Mutating a nanobody against a nucleotidyltransferase domain-containing protein

The target is a nucleotidyltransferase domain-containing protein from Actinomycetota: MVVIAQEQPVAEVLRAAGARFAFIHGSRVRGRARPDSDLDVGAWWGGARPPASWEVDLPVGVDLVVLDSAPLWLAGRIAQEGRLLFDDDPRARIRWQADTRLRYLDEIPAIRERYRRRRIELARGEPGG

The starting binder is a nanobody, numbered sequentially along its chain: QVKLQESGGGLVQPGESLTLSCAVSVRDLSAYSVGWYRQAPGKQREMVASIYRKGSTFYLDSVKGRFTVSRDNTKNTVKLQMNSLKPEDTAIYYCNAKYGTGSNSEDYWGQGTQVTVSS

Co-folded model of the target and the binder:
């Protein structure tokens, strides 16, 4: 029953396609239901021209996000919450992940404003819930 | 309705070879990912080899270098060439075809073919 065993084909295909690292992601896993077995994967290529997601020959039931061109809200969640599938370039992965996390926090005004307001409320001694 | 039919199983001695074939009753096999799975008595079914829509392949570590999967989309067939067979390869081998993406994916299985490698 090892979910990792089902992930190995995905890792091998992504490596062969030139990806340097990849994450498993997704807010909820519906893979317990057989007809709804999705595997959400984000992978990063670096370089001048990463592929489009449909150019990578992945198993049916695998949804690929190309991290190189992903919108920040999605890349940021993956950088924060993703489980590393493989990492063939740790220096690039660490840099990408750190940079993406910082941009995510800086460019999400609602989250920053809520932190600011919460600090003000705590400083005034207002009752916390 | 998608139907899969395996053939080519049998009884062989260690070191011998077998070729399994899977005929897939579809209009366009190129839209499917096809895999070979095996199940020995008392064990869980495991993926042995897969070939994806554009021809990328995956192999279980214990069969790498001995098994080769291939597809012929014009004949709607997928084959598994099994060389240097070992008693540990004894199992029922199943062909599997997958179509679609996400919640619309469909999964089809054959009835299996027995491969027995004498000890």
């Amino acid at each position: 029953m090892v979910v990792i065993a089902q992930e190995q084909p995905v890792a091998e295909v992504l490596r062969a396609a030139g990806a340097r690292f990849a994450f498993i992601h997704g807010s909820r896993v519906r893979g317990r239901a057989r007809p709804d077995s999705d595997l959400d994967v984000g992978a990063w290529w670096g370089g001048a021209r990463p592929p489009a997601s449909w150019e990578v020959d992945l198993p049916v039931g695998v949804d690929l996000v190309v991290l190189d061109s992903a919108p920040l809200w999605l890349a940021g969640r993956i950088a924060q919450e993703g489980r590393l599938l493989f990492d063939d370039d740790p220096r690039a992965r660490i840099r990408w992940q750190a940079d993406t996390r910082l941009r995510y926090l800086d460019e999400i005004p609602a989250i920053r404003e809520r932190y600011r307001r919460r600090r003000i409320e705590l400083a005034r001694g207002e009752p916390g819930g | 309705q998608v139907k899969l039919q395996e053939s080519g199983g049998g009884l062989v001695q260690p070191g011998e070879s077998l070729t399994l074939s899977c005929a897939v009753s579809v209009r366009d096999l190129s839209a499917y990912s096809v895999g070979w799975y095996r199940q020995a008595p008392g064990k869980q079914r495991e993926m042995v080899a897969s070939i994806y829509r554009k021809g990328s392949t995956f192999y279980l570590d214990s069969v790498k270098g001995r098994f080769t999967v291939s597809r012929d989309n014009t004949k709607n067939t997928v084959k598994l060439q099994m060389n240097s067979l070992k008693p540990e390869d004894t199992a029922i081998y199943y062909c599997n075809a997958k179509y679609g993406t996400g919640s619309n994916s469909e999964d089809y299985w054959g009835q299996g073919t027995q491969v027995t490698v004498s000890s």

Every structure and binding effect described here is a computer prediction, with nothing measured.

The first mutant changes Ser33 to Glu in CDR1, and Lys98 to Val and Ser105 to Tyr in CDR3. Together these mutations increase the binder's predicted affinity for the target. Ser105 only grazes the target's Val60, whereas the larger tyrosine packs against Val60 and Gly61 and hydrogen-bonds to Asp38. Val98 keeps the lysine's contact with target Val60 and adds Val3. Glu33 keeps the hydrogen bond to the target's Val60 backbone and also reaches Pro59. Better coverage of this nonpolar patch probably outweighs a lost backbone hydrogen bond from binder Gly102 to target Asp38, though no single mutation can take the credit. This mutant becomes the parent, the design on which further mutations are made.

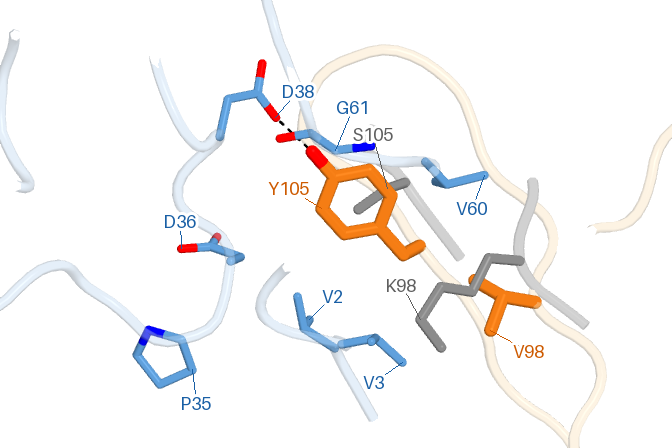
Ser105 to Tyr and Lys98 to Val near target Val3, Asp38, Val60 and Gly61, with old side chains in gray, new ones in orange and target residues in blue. Dashes in these pictures mark polar contacts in a single prediction; some don't hold up in repeat predictions, and the text doesn't count them.

The mutant with Tyr52 to Phe, Lys54 to Leu and Asp107 to Asn is expected to bind more avidly than the parent. In CDR2, Phe52 stays against target Val13 and Pro59, nonpolar partners with no need for a hydroxyl, and also meets Asp57. Leu54 gives up the lysine's hydrogen bond to the backbone of target Trp54 but holds on to Asp57. In CDR3, residue 107 trades packing against target Val3 for a faint touch on Ile4. Elsewhere, binder Tyr37 and Arg45 gain contact with target Val2, binder Tyr105 reaches target Ile4, and binder Glu33 stops packing against target Val60. The benefit may therefore come partly from a small shift of the whole interface. All three mutations are carried forward.

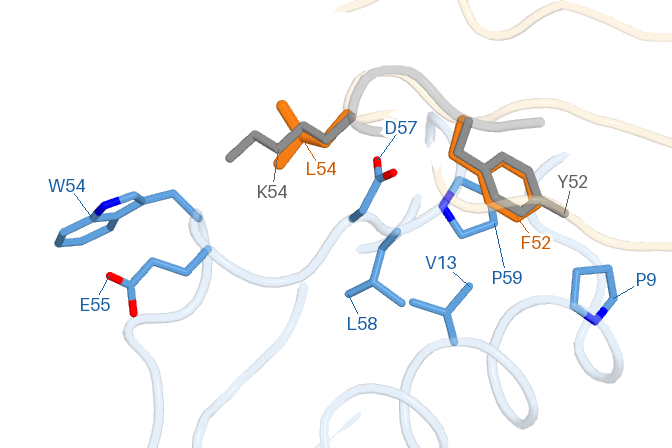
Tyr52 to Phe and Lys54 to Leu beside target Val13, Trp54, Asp57 and Pro59.

According to the prediction, the mutant with Leu54 to Gly and Val98 to Leu binds far worse than the parent. It has no reliable modelled position on the target, so we must reason from the old contacts. Glycine removes the side chain that rests on target Asp57 and may loosen CDR2, while leucine may be too long for the place Val98 occupies against target Val60. The parent is kept.

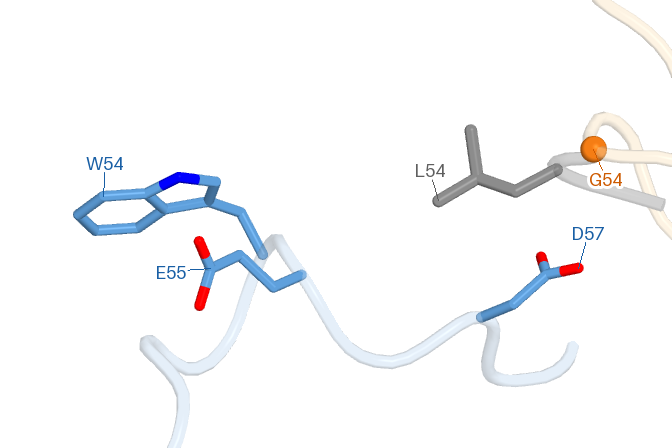
Leu54 to Gly, laid onto the parent's pose, with target Trp54, Glu55 and Asp57.

Within the binder, changing Phe52 to Leu, Arg53 to Pro and Ser103 to Thr greatly decreases predicted affinity, and the mutations are dropped. No dependable complex emerges. In the parent, Arg53 hydrogen-bonds through its backbone to target Asp57, bonds to the backbone of target Leu58 and lies against Val60. Proline has neither a backbone NH nor a long side chain, making it a plausible culprit, although losing the Phe52 ring may also matter.

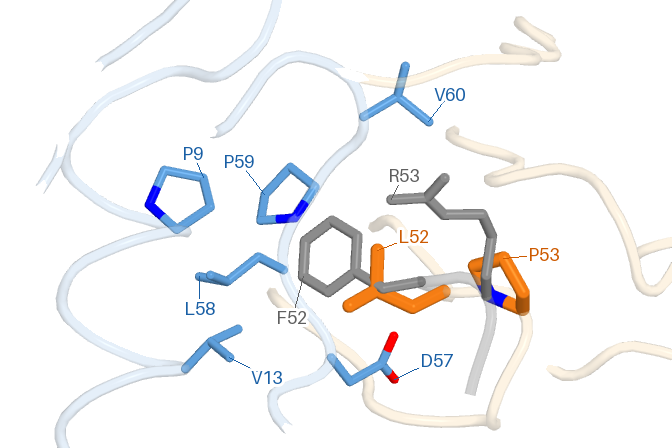
Phe52 to Leu and Arg53 to Pro, overlaid on the parent's pose near target Val13 and Asp57 through Val60.

The mutant combining Gly55 to Glu, Phe58 to Leu and Gly100 to Glu is expected to bind much less avidly than the parent, which stays. The mutant cannot be placed with confidence, but charge offers a possible reason. Binder residue 55 sits at target Asp57, and the site also includes Asp36 and Asp38, so extra carboxylates risk repulsion. Leucine also removes the flat ring that covers Gln8, Pro9 and Glu12 on the target's helix.

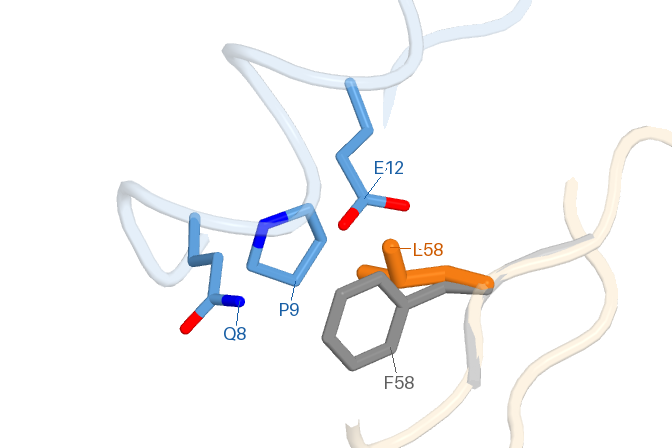
Phe58 to Leu in the parent's pose, facing target Gln8, Pro9 and Glu12.

By the prediction, the mutant with Arg53 to Trp, Leu54 to Val and Val98 to Tyr binds far worse than the parent and is set aside. Its contacts are uncertain. Binder residues 53 and 98 both lean on target Val60 in the parent, so large rings at both may crowd it. Tryptophan is also unlikely to reproduce the arginine's hydrogen bond to the backbone of target Leu58.

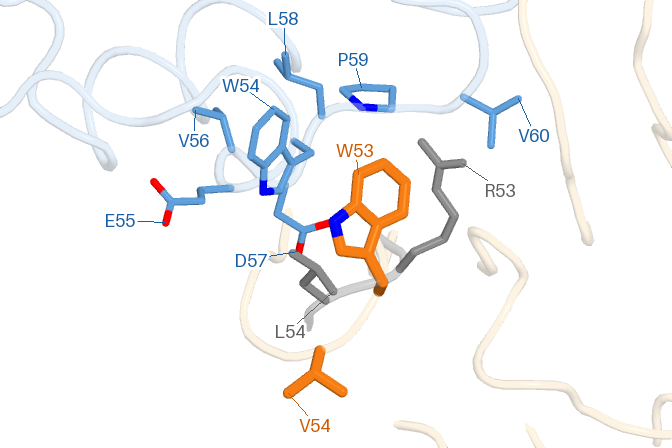
Arg53 to Trp and Leu54 to Val, superimposed on the parent's pose along target Trp54 through Val60.

Changing Gly55 to Arg and Gly100 to Lys decreases the binder's computed affinity. Locally the chemistry looks attractive: Lys100 forms a salt bridge with target Asp38 and packs against Val60, which the glycine hardly reaches. Arg55 keeps the backbone hydrogen bond to target Asp57, and binder Glu33 regains its packing against target Val60. However, binder Tyr37 and Arg45 leave target Val2, and binder Arg53 loses its bond to the backbone of target Leu58. A new salt bridge apparently need not repay losses elsewhere. The parent stands.

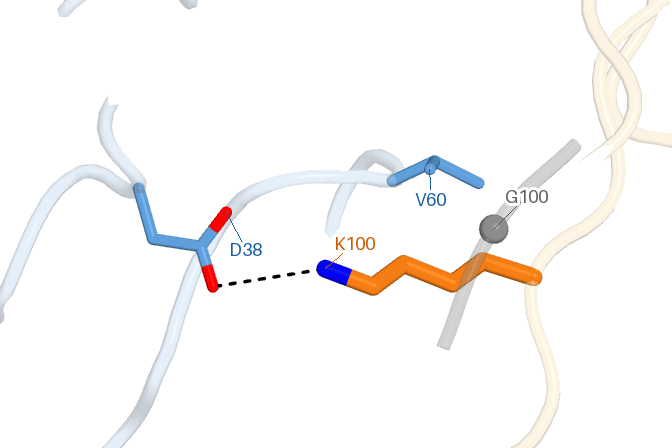
Gly100 to Lys with target Asp38 and Val60.

The Phe52 to Lys and Leu54 to His mutant should, as modelled, bind much less avidly than the parent, and it is not kept. No convincing bound arrangement is found. In the parent's geometry, lysine would bring a charge against the nonpolar Val13 and Pro59 of the target, probably a poor exchange for a phenyl ring. Histidine may also fit against target Asp57 less well than leucine.

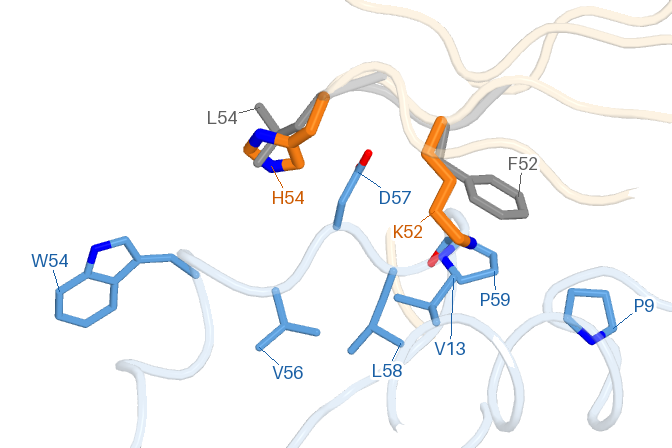
Phe52 to Lys and Leu54 to His, placed in the parent's pose near target Val13, Trp54, Asp57 and Pro59.

According to the prediction, the mutant with Gly55 to Arg, Ser56 to Gly and Asn107 to Ser binds far worse than the parent, which remains in place. The mutant's modelled position is unreliable. Ser56 in the parent hydrogen-bonds to target Asp57 through both backbone and hydroxyl, and glycine deletes that hydroxyl. Since Arg55 allows a defined complex in an earlier mutant and Asn107 only brushes target Ile4, suspicion falls on position 56, without proof.

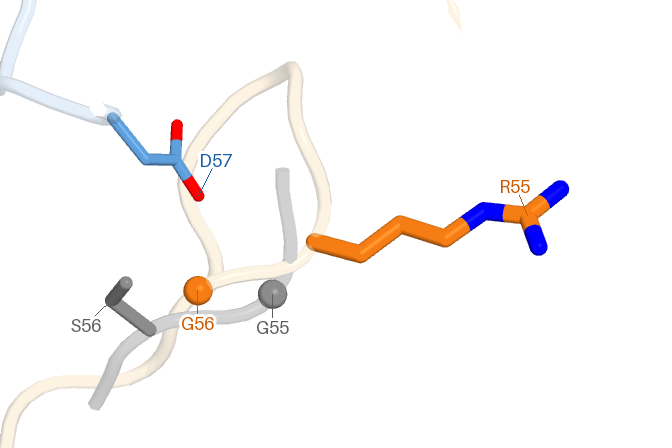
Ser56 to Gly and Gly55 to Arg around target Asp57.

Within the binder, changing Phe52 to His, Phe58 to Met and Tyr105 to Thr sharply lowers predicted affinity, so the parent is retained. The new contacts cannot be trusted, but each mutation alters an aromatic side chain at the interface. Histidine is more polar against target Val13 and Pro59, methionine offers the target's helix no flat face, and threonine is probably too short to span target Ile4, Asp38, Val60 and Gly61 as the tyrosine does.

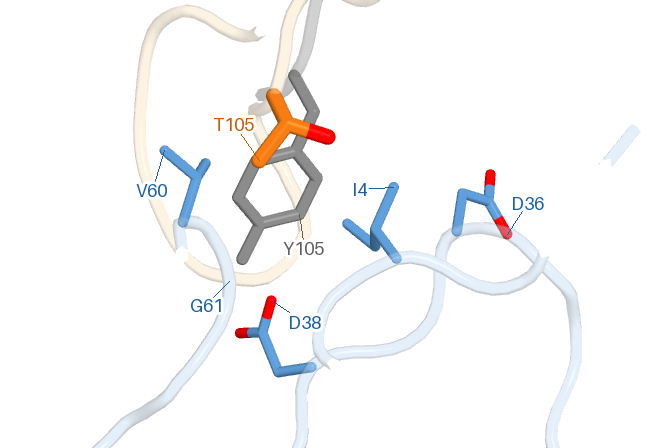
Tyr105 to Thr, laid onto the parent's pose among target Ile4, Asp38, Val60 and Gly61.

The mutant carrying Ser56 to Lys, Phe58 to Trp and Tyr105 to Leu is expected to bind far less avidly than the parent and is discarded. Its placement is again doubtful. It lacks the hydroxyls that hydrogen-bond to target Asp57 and Asp38, which may explain the loss, and tryptophan may be too bulky for the phenylalanine's seat on the target's helix.

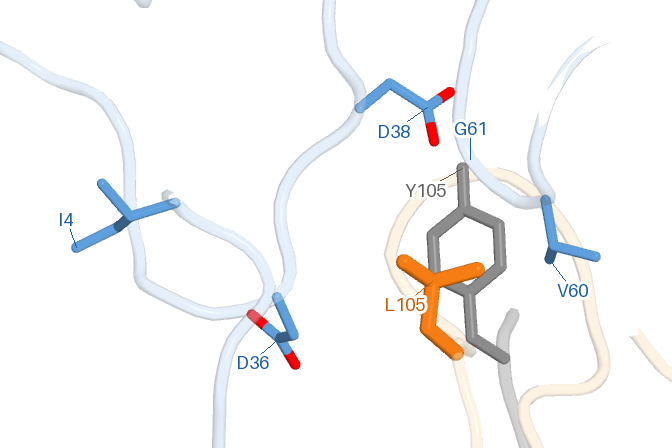
Tyr105 to Leu with target Ile4, Asp36, Asp38, Val60 and Gly61.

By the prediction, the mutant with Tyr99 to Thr and Ser103 to Gly binds better than the parent. Both CDR3 positions are peripheral: before and after, residue 99 just skims target Val60 and residue 103 just skims target Asp38. Binder Arg45 even loses its contact with target Val2. The contacts do not explain the gain, which might reflect the shape or flexibility of the loop. This mutant becomes the parent.

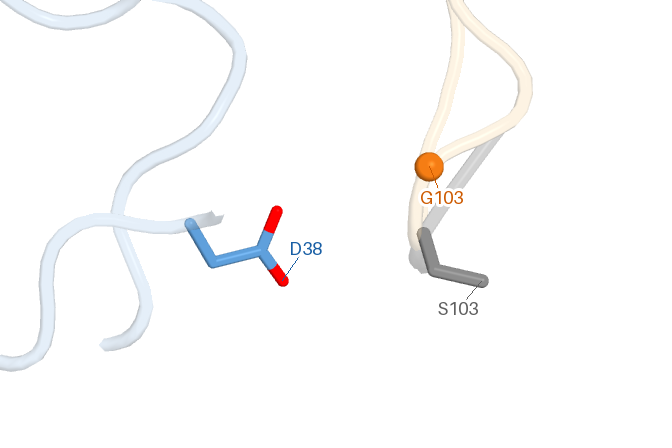
Ser103 to Gly near target Asp38.

Changing Arg53 to Glu, Leu54 to Ile and Gly55 to His greatly decreases the binder's modelled affinity, and none of these is carried forward. No credible complex is obtained. In the parent, all three positions make backbone hydrogen bonds to target Asp57. Glutamate would put a like charge beside that aspartate, while a beta-branched residue and the loss of glycine could distort the turn around it.

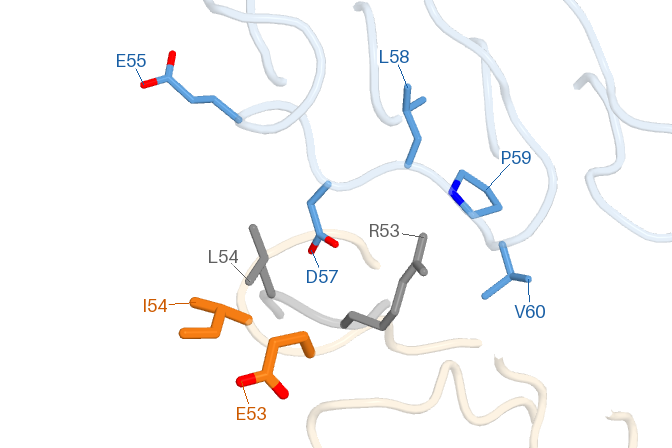
Arg53 to Glu and Leu54 to Ile, overlaid on the parent's pose by target Glu55 and Asp57 through Val60.

The mutant with Phe52 to Tyr, Arg53 to Asn and Phe58 to Tyr is predicted to bind much less avidly than the parent. Here the contacts can be compared directly. Tyr52 still lies against target Val13 and Pro59, and Tyr58 against target Gln8, Pro9 and Glu12. Asn53, however, loses the arginine's hydrogen bonds to target Asp57 and Leu58 and scarcely reaches Val60. This points to position 53, although a cost from the added hydroxyls cannot be excluded. The parent is unchanged.

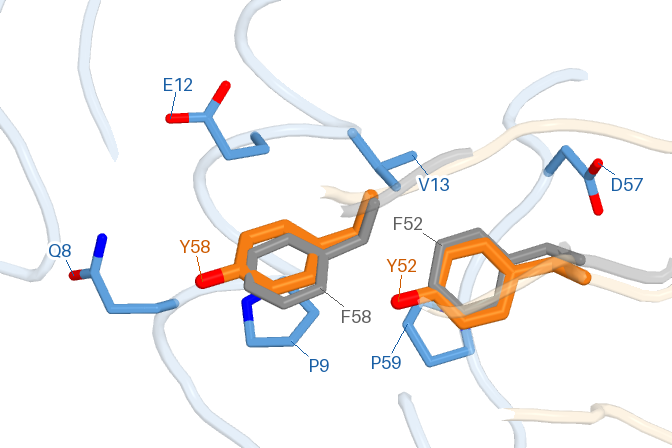
Phe52 to Tyr and Phe58 to Tyr with target Gln8, Pro9, Glu12, Val13 and Pro59.

According to the prediction, the Phe52 to Leu and Leu54 to Asn mutant binds far worse than the parent, so it too is dropped. It finds no well-defined position even with Arg53 intact. Leucine may cover target Val13 and Pro59 less fully than a ring, and asparagine may not replace the leucine's packing against target Asp57.

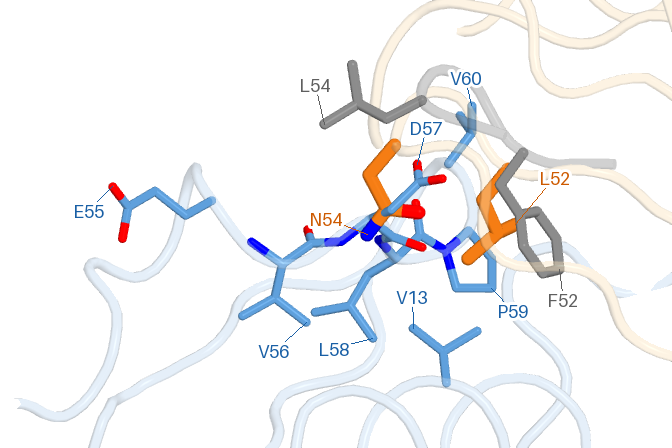
Phe52 to Leu and Leu54 to Asn in the parent's pose, near target Val13, Asp57 and Pro59.

Within the binder, changing Phe52 to Val, Phe58 to Leu and Gly100 to Tyr strongly reduces computed affinity, and the parent stays. With no trustworthy structure, we can only infer that the smaller side chains leave gaps over the target's helix and Pro59. Tyrosine may also add unwelcome bulk near target Val60, where the glycine makes little contact.

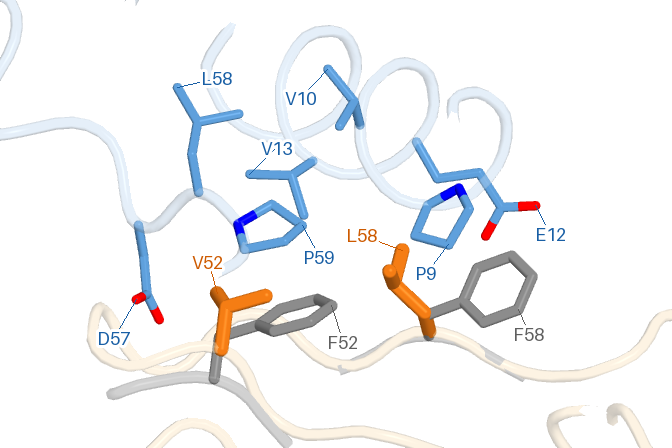
Phe52 to Val and Phe58 to Leu, superimposed on the parent's pose by target Pro9, Glu12, Val13 and Pro59.

The mutant with Gly55 to Ser, Phe58 to Asn and Gly100 to Tyr is expected to bind far less avidly than the parent and is not adopted. How it would sit on the target is unresolved. A small polar asparagine seems a poor substitute for the ring over target Pro9, and replacing the glycines may disturb CDR2 at target Asp57 or CDR3 near target Val60.

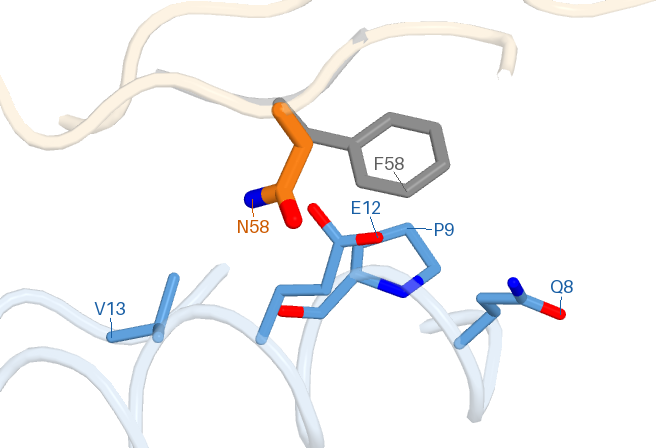
Phe58 to Asn, laid onto the parent's pose beside target Gln8, Pro9, Glu12 and Val13.

The best design overall carries Ser33 to Glu, Tyr52 to Phe, Lys54 to Leu, Lys98 to Val, Tyr99 to Thr, Ser103 to Gly, Ser105 to Tyr and Asp107 to Asn. It is predicted to bind far better than the starting nanobody, and its interface is modelled with confidence.

Its sequence is: QVKLQESGGGLVQPGESLTLSCAVSVRDLSAYEVGWYRQAPGKQREMVASIFRLGSTFYLDSVKGRFTVSRDNTKNTVKLQMNSLKPEDTAIYYCNAVTGTGGNYENYWGQGTQVTVSS

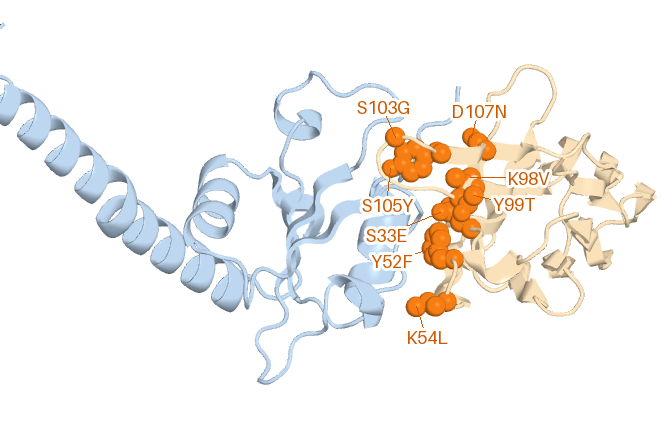
The whole final complex, with the target in pale blue, the binder in pale orange and side chains that differ from the start as orange spheres.

The predictions favor a binder whose CDR2 cradles target Asp57 with backbone hydrogen bonds from residues 53 to 56. The preferred residues are a long arginine at 53, reaching the target's Leu58 backbone and Val60, then leucine at 54, glycine at 55 and a hydroxyl-bearing serine at 56. On either side, phenylalanines at 52 and 58 cover the target's helix and Pro59. From the binder's framework, Met47 rests on target Pro9, Lys64 pairs with target Glu12, and Trp109 meets target Val2.

Around target Val60, the predictions favor a hydrogen-bonding glutamate at binder position 33, a compact valine at 98 and a tyrosine at 105 that both packs and bonds to target Asp38, with small residues at 99, 100 and 103. Because every mutant combines mutations, these individual preferences remain inferences. The changes to avoid appear to be replacing the binder's Arg53, Ser56 or Tyr105, exchanging the six-membered rings at 52 and 58 for other shapes, putting acidic residues beside target Asp57, and adding bulk at 55 or 100, even when it brings a charge complementary to the target.